# An antibody interface on the sulfur carrier TsuB

The binder, an antibody Fv, covers a surface of the putative sulfur carrier protein TsuB made of a loop and two helical stretches. The heavy chain meets the loop and the first helix, while the light chain reaches from that helix to the second.

Target sequence: MVIKKLDVVTQVCPFPLIEAKAALAEMVSGDELVIEFDCTQATEAIPQWAAEEGHAITDYQQIGDAAWSITVQKA

Starting design: VH: QITLKESGPTLVKPTQTLTLTCTFSGFSMSDPSVVVSWIRQPPGKALEWLASINSYDYKLYNPSLKSRLTVTKDTSKNQVVLTMTNMDPVDTATYYCARQLQQYFDYWGQGTLVTVSS VL: DIQMTQSPSSLSTSVGDRVTITCRASQDVFIYLAWYQQKPGKAPKLLIYDASNLLSGVASRFSGSGSGTDFTFTISSLQPEDVATYFCQQAWSESPTFGQGTKLEIK

Modelled complex:
Amino acid sequence: MVIKKLDVVTQVCPFPLIEAKAALAEMVSGDELVIEFDCTQATEAIPQWAAEEGHAITDYQQIGDAAWSITVQKA
Amino acid sequence: QITLKESGPTLVKPTQTLTLTCTFSGFSMSDPSVVVSWIRQPPGKALEWLASINSYDYKLYNPSLKSRLTVTKDTSKNQVVLTMTNMDPVDTATYYCARQLQQYFDYWGQGTLVTVSS
Amino acid sequence: DIQMTQSPSSLSTSVGDRVTITCRASQDVFIYLAWYQQKPGKAPKLLIYDASNLLSGVASRFSGSGSGTDFTFTISSLQPEDVATYFCQQAWSESPTFGQGTKLEIK
């Protein structure tokens, strides 16, 4: 199991989600991607994408006034 | 004061490649929050988004046109360039560049009408 | 692609009247919808983002509401300078799409 960090803080939507999709596509089942972002729409878009693809969210926390971290485990 | 301006040819022939330049001021592509986009509007018709580029050189393209589009940037010149290949009369439109606020377009250039005909 | 359908396609009404324009998305776009004003020969101007938030400097007679697939744009009291075409735009998907527009005229 590999854990990869993707720091997309400062990037506007929809680019955090696009980079998350690209990063996860290169990973294998069971690997975790930690996504750090500050675009508010991604707080809804990342979980919805994970649910649609069957990926698990294993961590979700606010890391600043307008910044979040979501961990997605590849199905 | 944020401004954008489109420049390039106003008349192209079918099959030619269109190159348009967006020159902007009041913001920089060195700002990680900046996204610049191209949108077109055929006369009397709806707006159609074409492409976007962010400060990190990530690009998005309209899927129906992706094979014909290339967007690039030159941060030092405050420019974004759109290239569209194999132009056809149906591509006649006003072409705009715009800055994004999230996924909305808050500042637009005045637009440039590009006519594709023999 | 998410299709955006506006109603009506054109509207003619009097100064001081309440104007209502609707926009329907072909699938859920949550609150991620914008309204633009476009006058002849000019670029669009963003008025409302996230369904109901007025952009700074936009007159308070403009408002928006809705979520999901059904959205409404309202001008509470039409002014002469409001003659324009109005467009909705979904901002949920990676490929933003626009409504066909509603042309607003004064009788």

All structures and binding effects here are predictions drawn from computer-generated interfaces, not measurements. Binder residues are labelled heavy or light and numbered sequentially along each chain. Each design is made from, and compared with, the best so far, called the working design.

## The target loop and the helix at Phe15

The first design combines heavy S33D and Q103A with light A91G and P96W, and is predicted to bind about as strongly as the start. Heavy Gln103 packs against target Cys13 and Pro14 and hydrogen-bonds to Gln41, whereas alanine only grazes the surface. Light Trp96 reaches target Pro14, and heavy Gln102 bonds to the backbone of target Cys13. Gains and losses may cancel, and the start remains the working design.

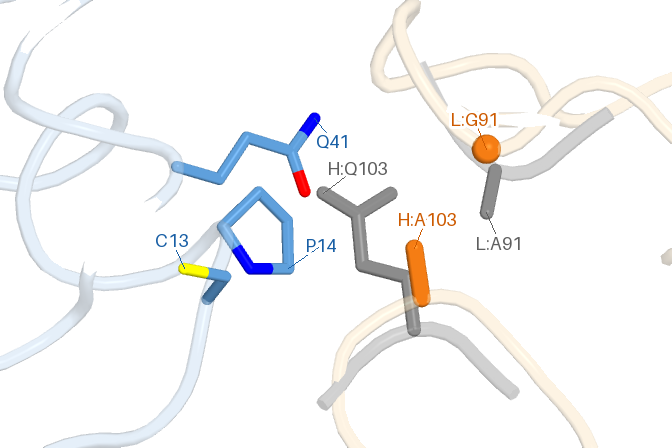
Heavy Q103A and light A91G near target Cys13, Pro14 and Gln41, with old side chains gray, new ones orange and target residues blue. Here and below, any dashes link polar atoms that lie close in one sampled model; some don't hold up in repeat predictions, and the text doesn't count them.

Think of heavy Y56K as a predicted upgrade to binding. The tyrosine's hydrogen bond to target Thr10 gives way to a salt bridge between lysine and target Glu19, while heavy Pro32 and Asn54 gain hydrogen bonds to target Gln11. Pairing opposite charges probably outweighs the losses, which include heavy Tyr58's bond to the same glutamate. The mutation is carried forward.

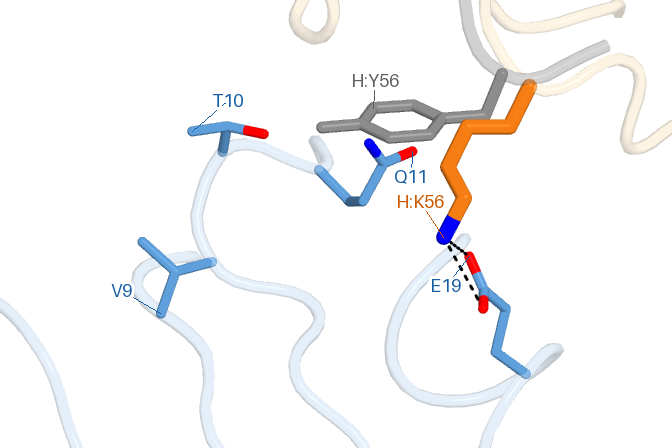
Heavy Y56K with target Thr10, Gln11 and Glu19.

With heavy V35A, Y58F and Q103Y plus light A91G, predicted engagement with the target fades sharply. The original residues touch target Val12 through Phe15, Glu19 and Gln41. The variant cannot be placed reliably, so contacts cannot explain the loss, and no single mutation takes the blame. All four are dropped.

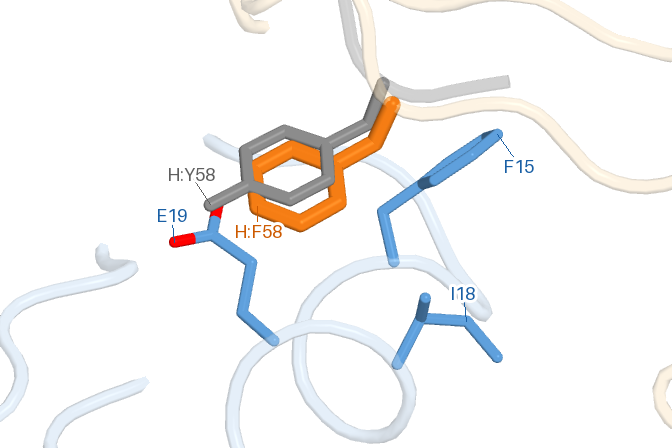
Heavy Y58F, one of four mutations, with target Phe15, Ile18 and Glu19.

Next is heavy S52F, which is predicted to bind more weakly than the working design. The small serine just brushes target Phe15, and a second ring may not fit there. With no dependable structure for the variant, crowding is only an inference. Serine stays.

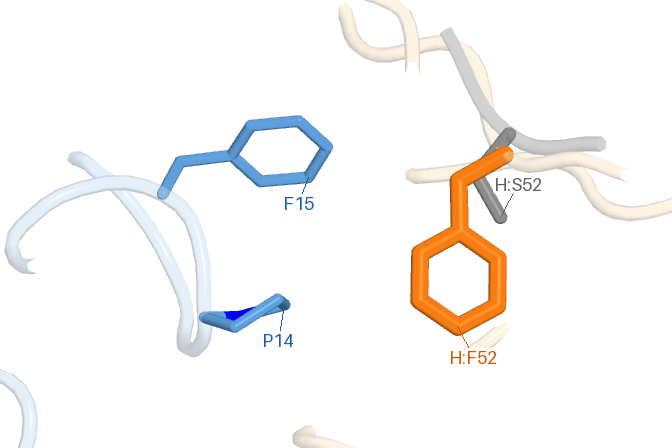
Heavy S52F with target Pro14 and Phe15.

Think of heavy Y58F alone as neutral for predicted binding. Either ring lies against target Phe15 and Glu19. The tyrosine no longer hydrogen-bonds to Glu19 in the working design, which may be why its hydroxyl is dispensable. The mutation is not adopted.

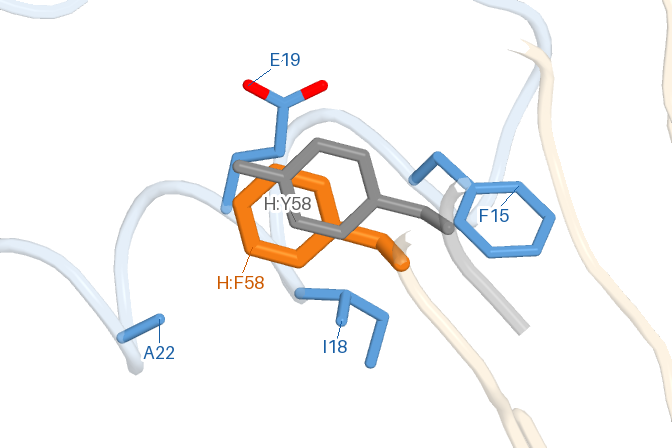
Heavy Y58F with target Phe15, Ile18, Glu19 and Ala22.

## The helix at Gln41 and its neighbours

The light F30R variant's engagement with the target is predicted to intensify. Phenylalanine only skims target Glu44 and Gln48, whereas arginine lies against Glu44, forms a salt bridge with it and hydrogen-bonds to Gln48. A long, positive side chain appears to suit this acidic, polar patch, and it joins the working design.

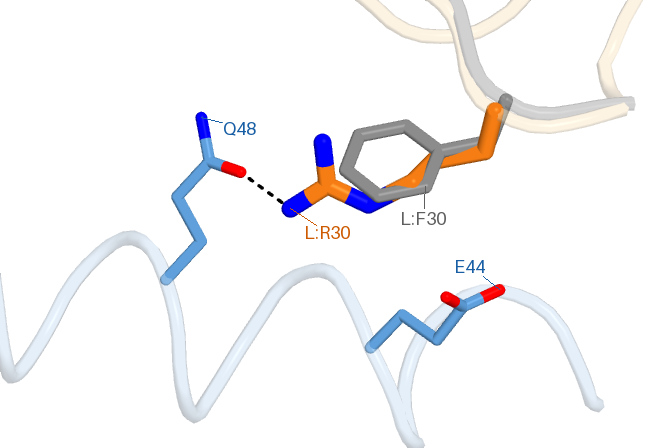
Light F30R with target Glu44 and Gln48.

Evaluated again on this new background, heavy Y58F is expected to bind about as strongly as the working design. Packing against target Phe15 and Glu19 again survives removal of the hydroxyl. The working design is unchanged.

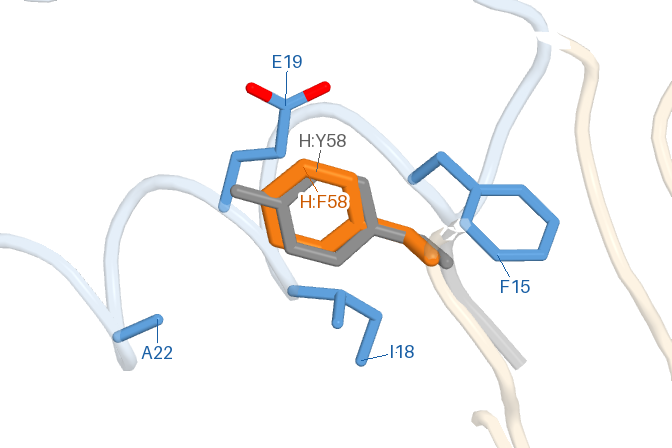
Heavy Y58F beside target Phe15, Ile18, Glu19 and Ala22.

Light A91G counts as a neutral mutation for modelled binding. Alanine's backbone hydrogen bond to target Gln41 dwindles to a light touch with glycine, and light Trp92 loses its packing against target Gln48. These losses seem to cost little, but the mutation is not taken up.

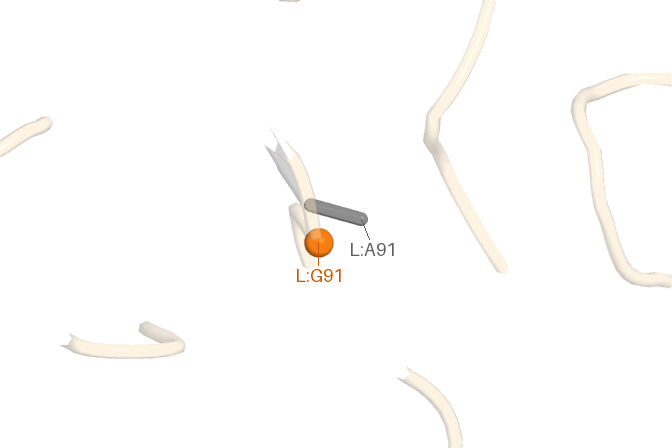
Light A91G, with no target residue near enough to draw.

With light Y32R, engagement is predicted to fade. Tyrosine rests against target Gln41 and hydrogen-bonds to Glu44, while arginine offers only a hydrogen bond to Gln41. Light Arg30 also loses its bond to target Gln48, and light Trp92 its packing on target Ala45. A nearby acid evidently does not guarantee a salt bridge, and tyrosine stays.

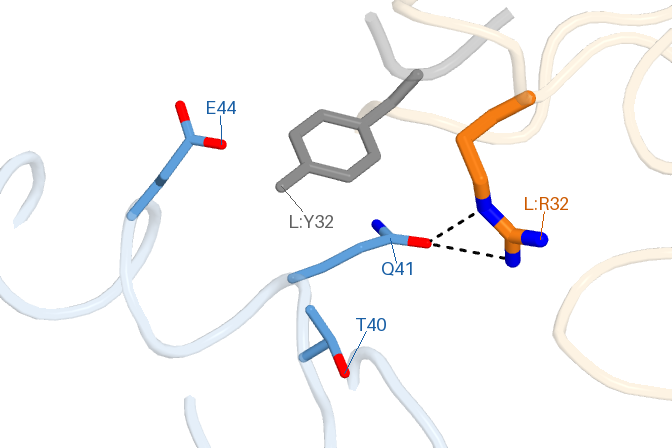
Light Y32R with target Thr40, Gln41 and Glu44.

Tested alone, heavy Q103A is predicted to bind about as well as the working design. In this background glutamine makes only glancing contact with target Cys13 and Gln41, as does alanine, so there seems little to lose. The working design is unchanged.

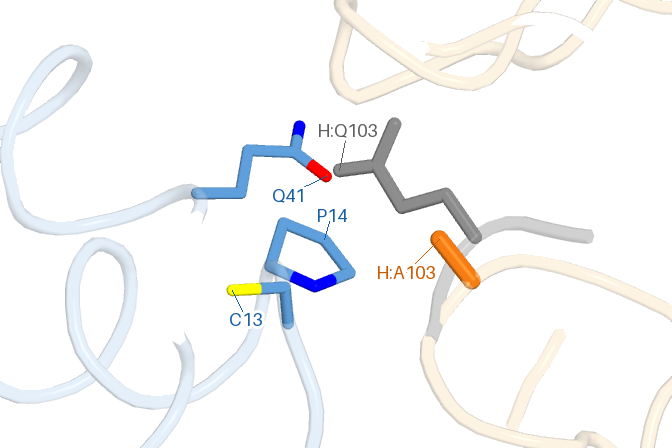
Heavy Q103A with target Cys13, Pro14 and Gln41.

Think of light W92L as a large downgrade to predicted binding. Tryptophan spreads across target Gln41, Glu44, Ala45 and Gln48, and its backbone hydrogen-bonds to Gln41. Leucine scarcely reaches Gln41, and light Arg30 loses its bond to target Gln48. Hydrophobicity alone apparently cannot replace the broad indole ring, which is retained.

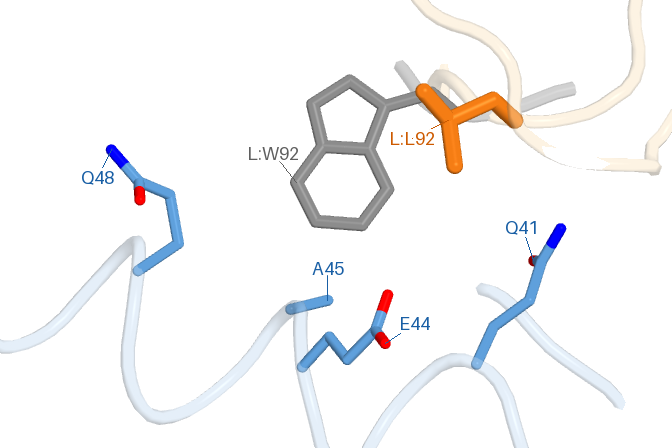
Light W92L with target Gln41, Glu44, Ala45 and Gln48.

## The heavy-chain loops around Thr10, Val12 and Phe15 of the target

When heavy V35A, Y58F and Q103A are combined with light A91G, predicted engagement intensifies. Heavy Ala35 keeps valine's contact with target Phe15 but gives up Val12, which heavy Gln102 now covers. Heavy Ser33 settles against target Thr10, and heavy Asn54 gains a hydrogen bond to target Glu19. All four mutations are carried forward.

Three of them are neutral singly, but heavy V35A is never tested alone, so the credit belongs to the set. The earlier set with tyrosine at heavy 103 fares far worse, suggesting limited room there, although it also lacks light Arg30.

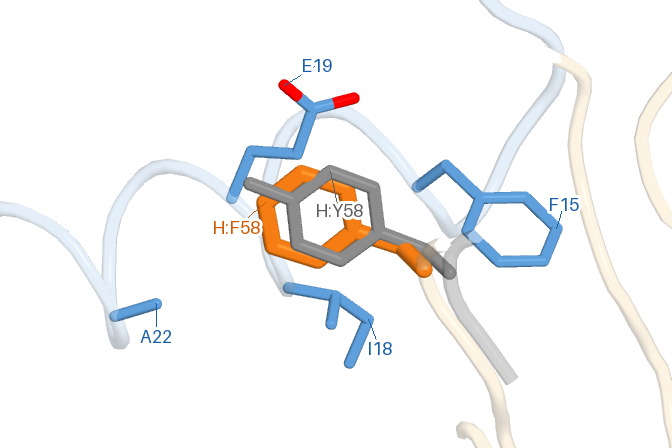
Heavy Y58F, one of the combined mutations, with target Phe15, Ile18, Glu19 and Ala22.

Heavy S52Y gives a binder predicted to bind far more weakly than the working design. Serine now packs against target Phe15, while the tyrosine variant has no trustworthy bound structure. As with phenylalanine here, too much bulk is a plausible cause. Serine is kept.

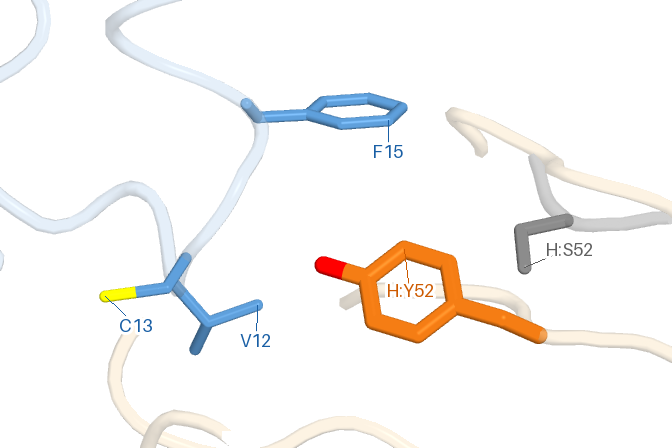
Heavy S52Y with target Val12, Cys13 and Phe15.

Regard heavy S33N as a large downgrade to computed binding. Both side chains sit against target Thr10. Elsewhere, heavy Asn54 loses its bond to target Glu19 and heavy Lys56 gains packing on target Gln11. These modest shifts do not account for so large a drop. The mutation is discarded.

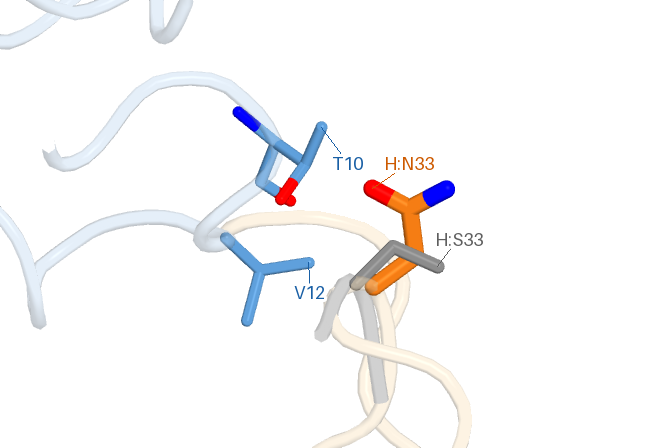
Heavy S33N with target Thr10 and Val12.

With heavy P32F, S52V, K59M and A103V together, engagement is expected to fade greatly. Heavy Val52 still meets target Phe15, and heavy Val103 gains packing on target Cys13 and Gln41. However, heavy Ala35 loses its packing on target Phe15, and heavy Asn54 and Lys56 each lose a contact with target Glu19. The loops may be displaced, but no single cause can be isolated, and the set is dropped.

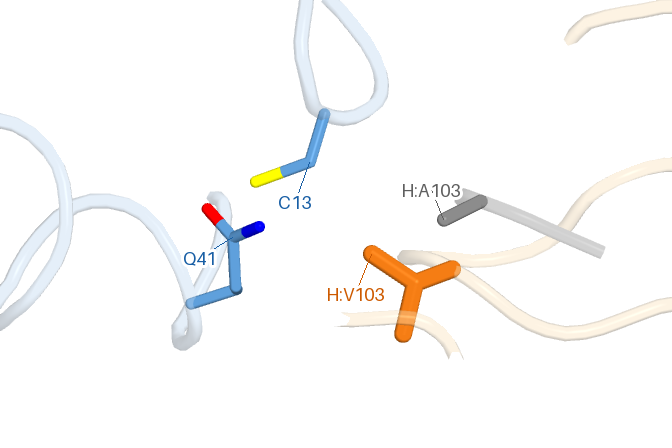
Heavy A103V with target Cys13 and Gln41.

Heavy D106G is predicted to bind more strongly than the working design. Neither residue makes lasting contact with the target, but heavy Gln100 gains packing against target Val12. The effect is presumably indirect, perhaps through a more flexible loop or the removal of a negative charge. The mutation is kept.

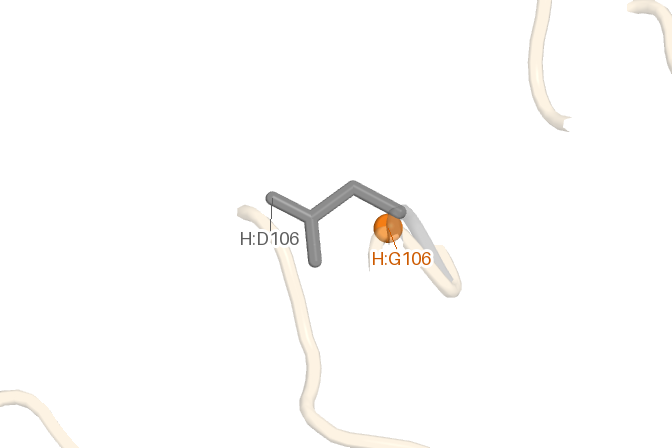
Heavy D106G, with no target residue near enough to draw.

## The interface as a whole

The best design carries heavy V35A, Y56K, Y58F, Q103A and D106G with light F30R and A91G. It is predicted to bind far better than the start, and its interface is modelled with confidence.

Final design: VH: QITLKESGPTLVKPTQTLTLTCTFSGFSMSDPSVAVSWIRQPPGKALEWLASINSKDFKLYNPSLKSRLTVTKDTSKNQVVLTMTNMDPVDTATYYCARQLQAYFGYWGQGTLVTVSS VL: DIQMTQSPSSLSTSVGDRVTITCRASQDVRIYLAWYQQKPGKAPKLLIYDASNLLSGVASRFSGSGSGTDFTFTISSLQPEDVATYFCQQGWSESPTFGQGTKLEIK

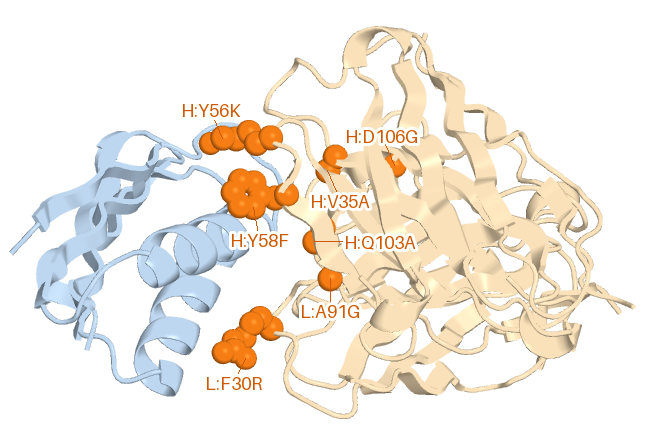
The whole final complex, with the target pale blue, the binder pale orange and side chains that differ from the start as orange spheres.

The predictions favor positive side chains that can reach the target's glutamates: heavy Lys56 for Glu19 and light Arg30 for Glu44. Light Glu94, never varied, pairs with target Lys21. Along the target's Gln41 helix they favor the aromatic light Trp92 and Tyr32.

Around target Phe15, the favored arrangement has small residues at heavy 35 and 52 and a ring at heavy 58, with further packing from heavy Asn54 and Leu60. Serine is preferred at heavy 33, beside target Thr10, and glycine at heavy 106, outside the contact surface. The changes to avoid are aromatic bulk at heavy 52 and possibly heavy 103, asparagine at heavy 33, arginine at light 32 and leucine at light 92.